Scientist: The target is a bacterial Knr4/Smi1-like domain-containing protein.

Its sequence is: MNRYELETLYTLNDPATSQAIKMLPLKWHSSYSSYIQFLELSNGLFGDEITLLEAEDIQQRNIDYEVQEYLPNFLMIGDNGGGIAILMDNKEQNIFAVGMGVMSEDSLEKISSSLEEFLLVKKGMFNY

The starting minibinder is: NEEEEREKILKEIAELLKELGPDQISPDFLEAVIILLKNPKHLKRALAVVRDYVKSQKRKEKRK

The two are predicted to dock like this:
């Protein structure tokens, strides 16, 4: 996955700065490495179907949504602009969806096997 | 005090919801807000969800 591929589908930002990435928890560089690698291409993005969070916002957004309290092995990386959260798991970095009001493992739906597949093959589209 | 903070949060949610037209309220968003508002301990999360949703809808308006 590279920036040119993403530009055909999404509105990108400048890549996240090294400082912004450094401020993220050290464990995320292994547990959520595909999201970190994405930030090196674009600091979040905006699409017709989805929005992905910027490096500067993602920690507070997960706190505000209490994600790790209910889903300790997941990171909310964005949303569909319609009440559905988009998350990544910390083991295989698969992509999931859940209603923002529910935030529970029983309600999680796997929507892609990787961030690259989700963004480039599925183009941010999913059923929930 | 907690009661005063709850009242302030509910008022802000109500003001934000007034910014949305009926065609801008998705069923998934409405469901999320209803679930969160049923539990007073989730009022801050409800506010975060409403703020993000309104911001998203305003961004969509600018792109059209």
């Amino acid at each position: 996955m590279n920036r040119y591929e993403l530009e055909t589908l999404y509105t990108l930002n400048d890549p996240a700065t090294s400082q912004a990435i450094k401020m993220l928890p050290l464990k995320w560089h292994s547990s959520y490495s595909s999201y970190i690698q994405f930030l090196e291409l674009s600091n979040g993005l905006f699409g017709d179907e989805i929005t992905l969070l910027e490096a500067e916002d993602i920690q507070q957004r997960n706190i505000d949504y209490e994600v790790q309290e209910y889903l300790p092995n997941f990171l909310m990386i964005g949303d569909n602009g319609g009440g559905i959260a988009i998350l990544m798991d910390n083991k295989e970095q698969n992509i999931f969806a859940v209603g923002m009001g529910v935030m529970s493992e029983d309600s999680l739906e796997k929507i892609s096997s990787s961030l690259e597949e989700f963004l480039l093959v599925k183009k941010g589209m999913f059923n929930y | 005090n907690e009661e005063e903070e709850r009242e302030k949060i509910l008022k802000e949610i109500a003001e934000l919801l007034k910014e949305l037209g009926p065609d801008q309220i998705s069923p998934d968003f409405l469901e999320a807000v209803i679930i969160l508002l049923k539990n007073p301990k989730h009022l801050k999360r409800a506010l975060a969800v409403v703020r993000d949703y309104v911001k998203s809808q305003k961004r969509k308006e600018k792109r059209k």

Colleague: Every structure and outcome here comes from computer prediction, not measurement.

Scientist: What does the first round, Y53H on the binder, do?

Colleague: It is predicted to bind better and becomes the baseline. The tyrosine, in helix 3, lies against the target's G81 and G82, whereas histidine only grazes them, and binder F29 now settles against G82. A smaller ring may leave more room for this glycine loop.

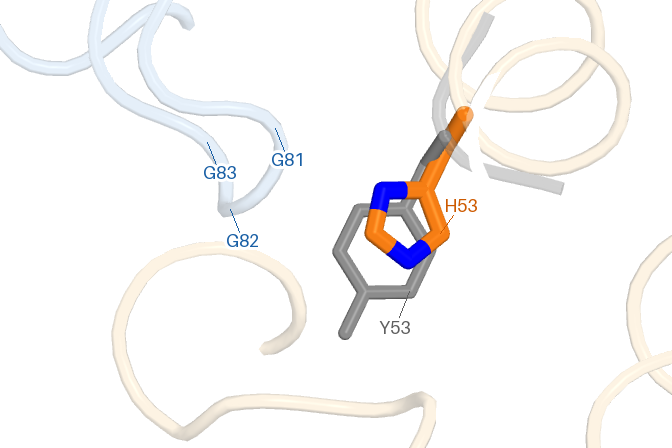
Y53H beside target G81, G82 and G83, with the old side chain gray, the new one orange and target residues blue. Only one of the repeated predictions is pictured each time, with dashes for its possible hydrogen bonds; the text goes by what most predictions agree on, which may be fewer bonds.

Scientist: What about R45V in the same helix?

Colleague: Predicted binding is about the same, so the baseline stays. Arginine forms a salt bridge with target E66 and a hydrogen bond to the backbone of target Y65. Valine simply rests against both, and some contacts elsewhere drop out. Those polar bonds seem dispensable.

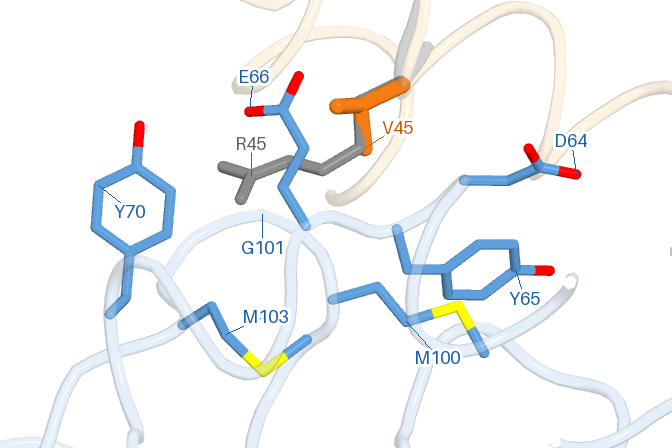
R45V near target Y65, E66 and M100.

Scientist: And R45V + D52Y?

Colleague: That pair is predicted to bind more tightly, and both swaps carry forward. In helix 3, D52 gives up a salt bridge to target R61 and a hydrogen bond to target Y65, while the new ring lies against the target's L53 and R61. Since R45V alone changes little, the gain probably comes from the tyrosine, perhaps because it covers more surface.

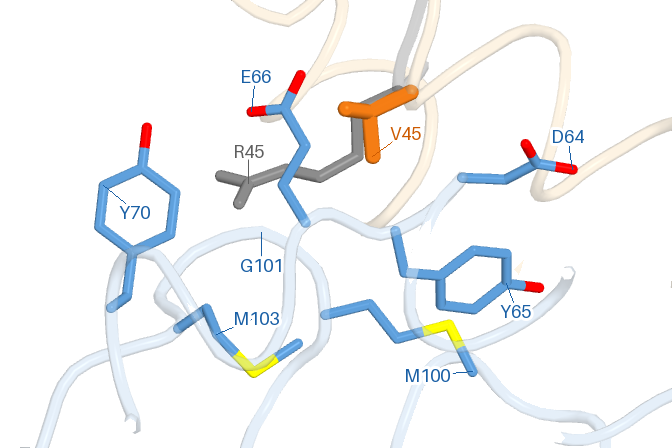
R45V with target D64, Y65 and E66.

Scientist: How does I25L + S56Y fare?

Colleague: It is predicted to bind better, giving a new baseline. Binder position 25, in a loop, has no lasting contact either way. In helix 3, serine only brushes target F46 and T51, whereas tyrosine presses against target F46 and G81. Binder S26, D28 and A32 also regain contacts lost in the previous round. Aromatic packing is a plausible cause, though this round cannot separate the swaps.

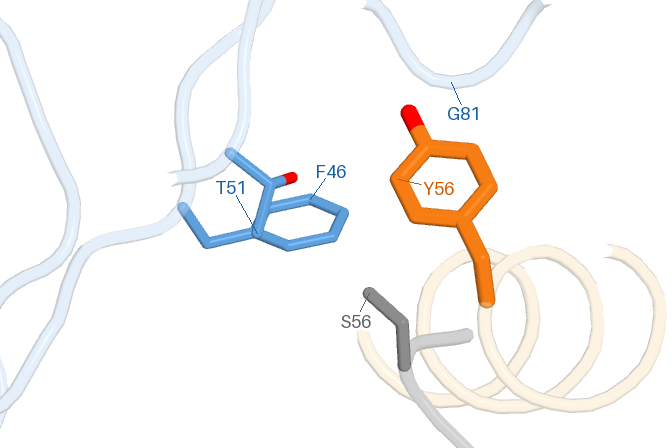
S56Y with target F46, T51 and G81.

Scientist: What happens with I35Y, in helix 2?

Colleague: The design is predicted to bind far more weakly, so I35 stays. Both side chains sit against target G101 and V102, and the contacts don't explain the drop. The large ring may fit poorly so close to the target's backbone.

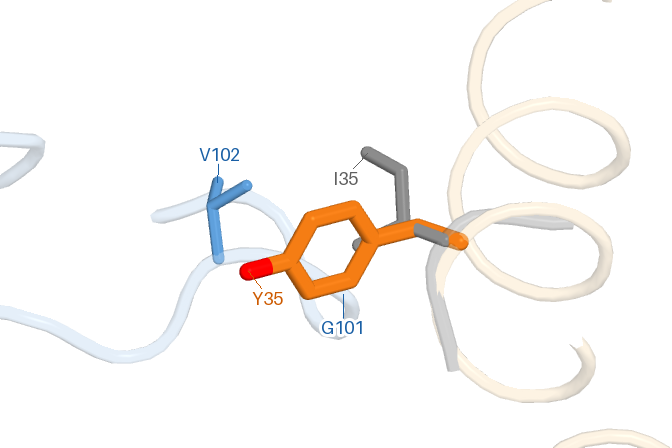
I35Y beside target G101 and V102.

Scientist: And Y56V?

Colleague: Much worse binding is predicted, and the baseline keeps tyrosine. Valine touches target F46 and T51 but no longer reaches G81. Binder S26 and F29 also lose their hydrogen bonds to the backbone of target G82, and new salt bridges to target D57 apparently don't compensate. The ring may help hold the binder against the glycine loop.

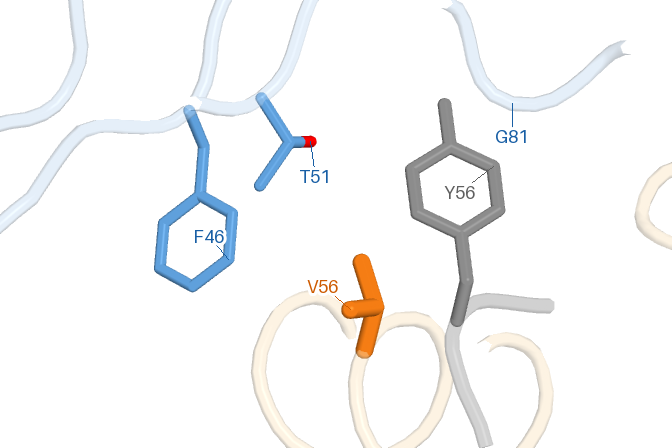
Y56V with target F46, T51 and G81.

Scientist: What does A32L do in helix 2?

Colleague: It is predicted to bind far worse and is dropped. Alanine sits against target M100, but with leucine the binder cannot be placed reliably, so there are no new contacts to read. My inference is that the space suits only a small side chain.

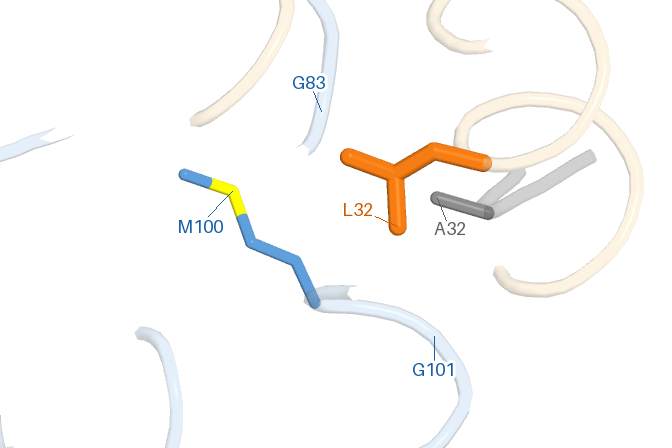
A32L near target G83, M100 and G101.

Scientist: How about Y52F?

Colleague: The prediction is for much weaker binding, so Y52 remains. In the current baseline it lies against target R61, D64 and Y65 and hydrogen-bonds to D64. Phenylalanine keeps R61 and Y65 but loses D64. The side chains differ only by a hydroxyl, which suggests that its bond to the acidic residue matters greatly.

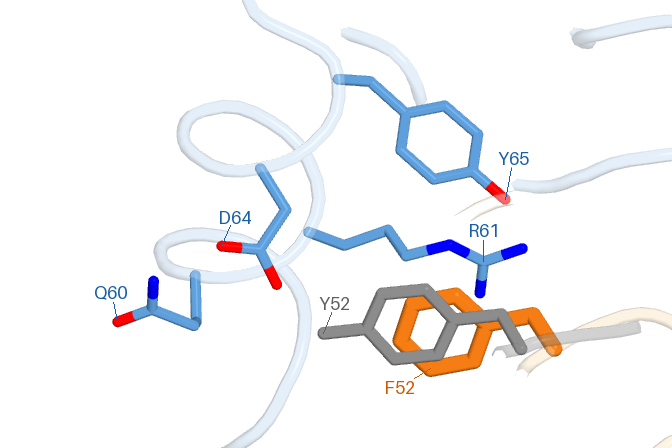
Y52F among target Q60, R61, D64 and Y65.

Scientist: What comes of I35M + A48N?

Colleague: Together they are predicted to bind worse, and neither is kept. Methionine retains target G101 but loses V102. In helix 3, asparagine keeps alanine's contacts with target D64 and Y65 and adds a hydrogen bond to the D64 backbone. Lost nonpolar contact or the cost of burying an amide could outweigh that bond, so either swap may be responsible.

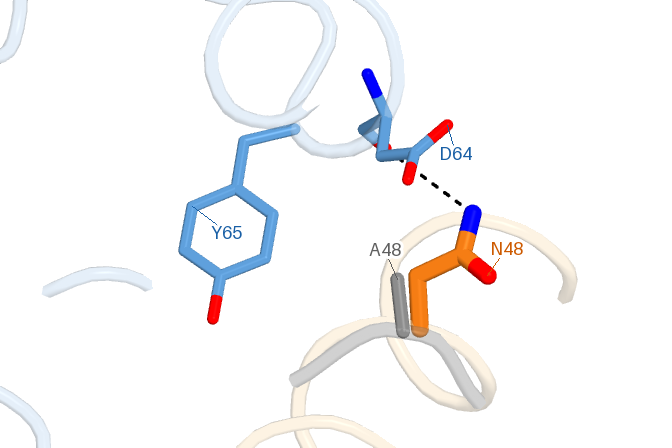
A48N beside target D64 and Y65.

Scientist: And I35Q + V45F?

Colleague: This design is predicted to bind far more weakly, leaving the baseline unchanged. Glutamine also loses target V102, while phenylalanine touches target Y65 and M100 rather than Y65 and E66. Binder Y52 loses its hydrogen bond to target D64, echoing Y52F. That may contribute, despite new polar contacts elsewhere, but I can't assign it to one swap.

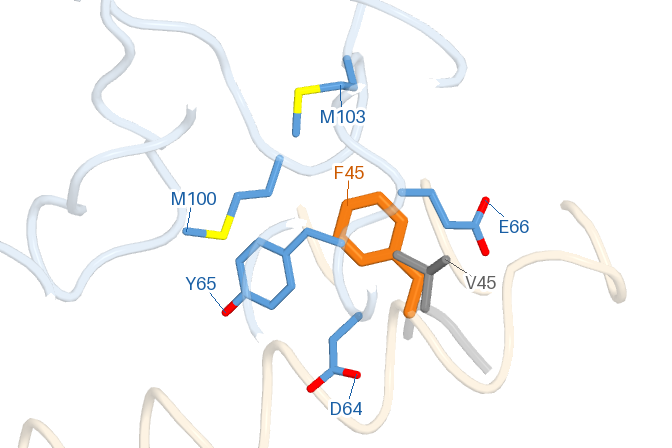
V45F near target Y65, E66 and M100.

Scientist: What does the round with R59K show?

Colleague: There is little change in predicted binding, and arginine stays. In helix 3 it leans on target F46, whereas lysine just skims target E54. The lost contact may matter little because binder Y56 and R63 also cover F46.

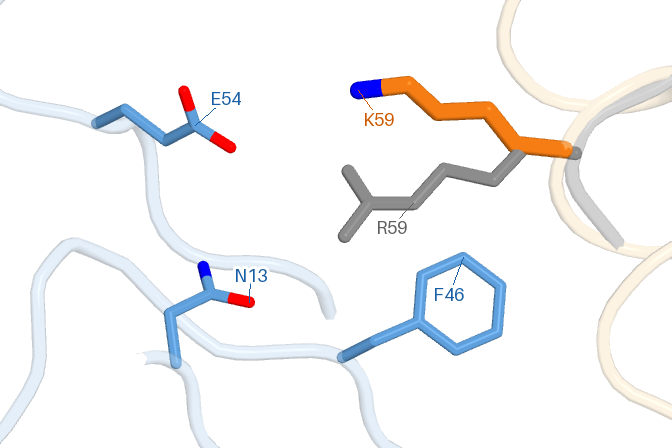
R59K with target N13, F46 and E54.

Scientist: And R63F, near that helix's end?

Colleague: It is predicted to bind about as well as the baseline and isn't adopted. Both side chains rest on target T11 and F46, so this spot seems to accept either a long charged chain or a ring.

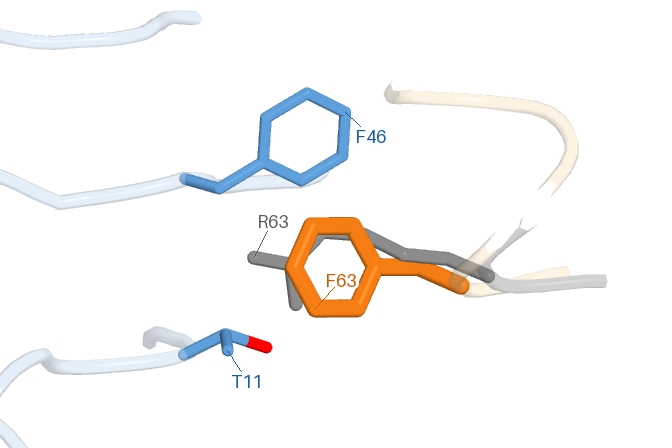
R63F beside target T11 and F46.

Scientist: How does I35Y + Y56S do?

Colleague: Far worse binding is predicted, and both swaps are discarded. No dependable bound arrangement emerges. In the baseline, I35 meets target G101 and V102, and Y56 meets target F46 and G81. Disturbing both patches is a likely cause, consistent with the single swaps at these positions.

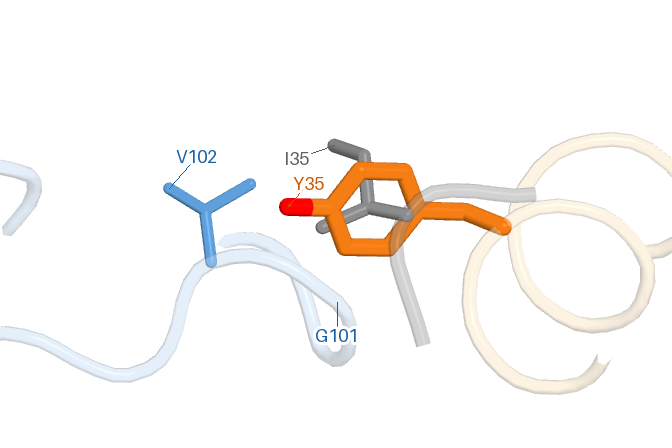
I35Y with target G101 and V102.

Scientist: What about H42K, in the loop before helix 3?

Colleague: It is predicted to bind more tightly and becomes the baseline. Histidine hydrogen-bonds to target Y70. Lysine instead lies against that ring and forms a salt bridge with target E66, while binder Y56 gains contact with target T51. A flexible chain with a positive tip seems well suited to neighboring aromatic and acidic residues.

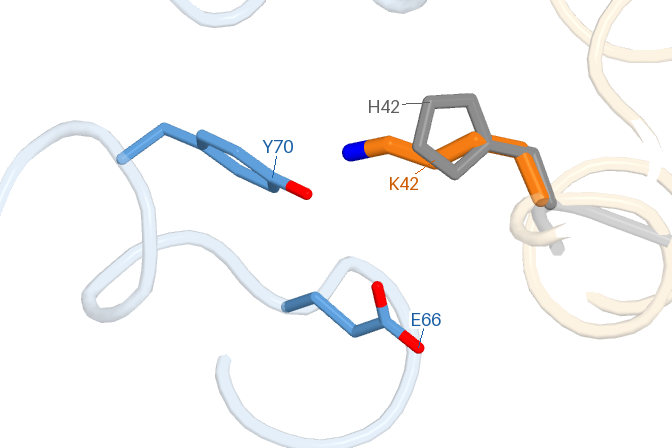
H42K with target E66 and Y70.

Scientist: And G21S?

Colleague: Predicted binding is essentially unchanged, so glycine stays. Neither residue makes a persistent contact with the target from this binder loop, which probably explains the indifference.

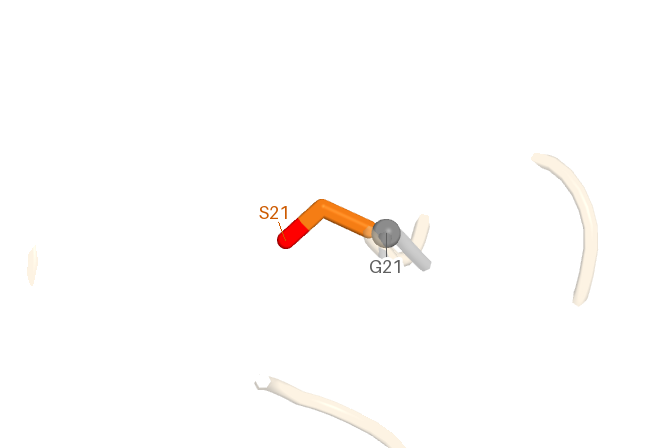
G21S, with no target residue close enough to draw.

Scientist: What happens with K42T + V49S?

Colleague: The pair is predicted to bind much more weakly and is rejected. Threonine loses lysine's hold on target E66 and Y70. In helix 3, serine trades valine's nonpolar contact with target Y65 and M100 for a hydrogen bond to Y65. The binder shifts, and its S26 and F29 lose their bonds to target G82. Either swap could be removing an anchor.

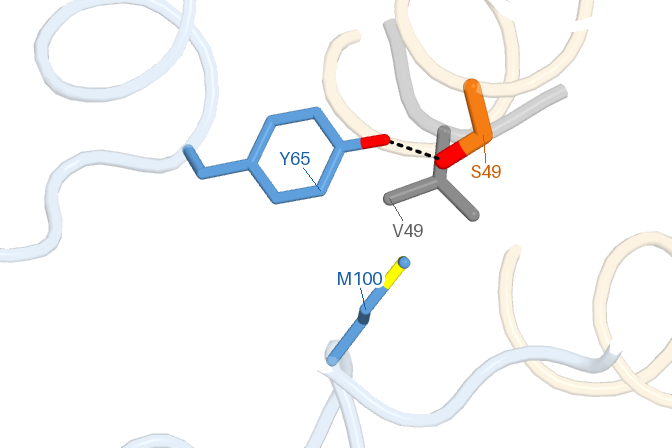
V49S near target Y65 and M100.

Scientist: Which design comes out best overall?

Colleague: The one carrying I25L + H42K + R45V + D52Y + Y53H + S56Y. It is predicted to bind far better than the start, with a confidently modelled interface.

Its sequence is: NEEEEREKILKEIAELLKELGPDQLSPDFLEAVIILLKNPKKLKVALAVVRYHVKYQKRKEKRK

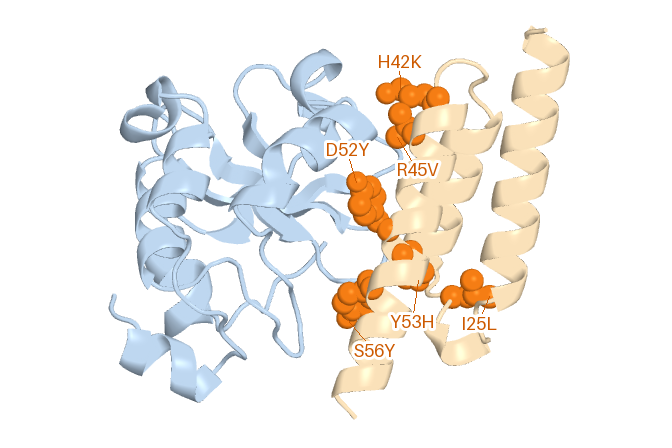
The final complex, with the target pale blue, the binder pale orange and side chains that differ from the start as orange spheres.

Scientist: So what does this target want from a binder?

Colleague: The predictions favor tyrosines at binder positions 52 and 56. The first lies against target R61 and Y65 and offers its hydroxyl to D64, and the second spans target F46, T51 and G81. They also favor lysine at 42, beside target E66 and Y70, and histidine over tyrosine at 53.

Around these, the favored design keeps binder S26 and F29 hydrogen-bonded to the backbone of target G82. It uses aliphatic side chains for the close fits: A32 on target M100, I35 on target G101 and V102, and A48 and V49 on target Y65, although those last positions are only changed in pairs. Binder positions 21, 59 and 63 tolerate the swaps tried, and 45 accepts arginine or valine.

The predictions argue against adding bulk at 32 or 35, removing the hydroxyl at 52 or shrinking 56. More tentatively, they disfavor polar replacements at 35, 48 and 49, even where a new hydrogen bond appears.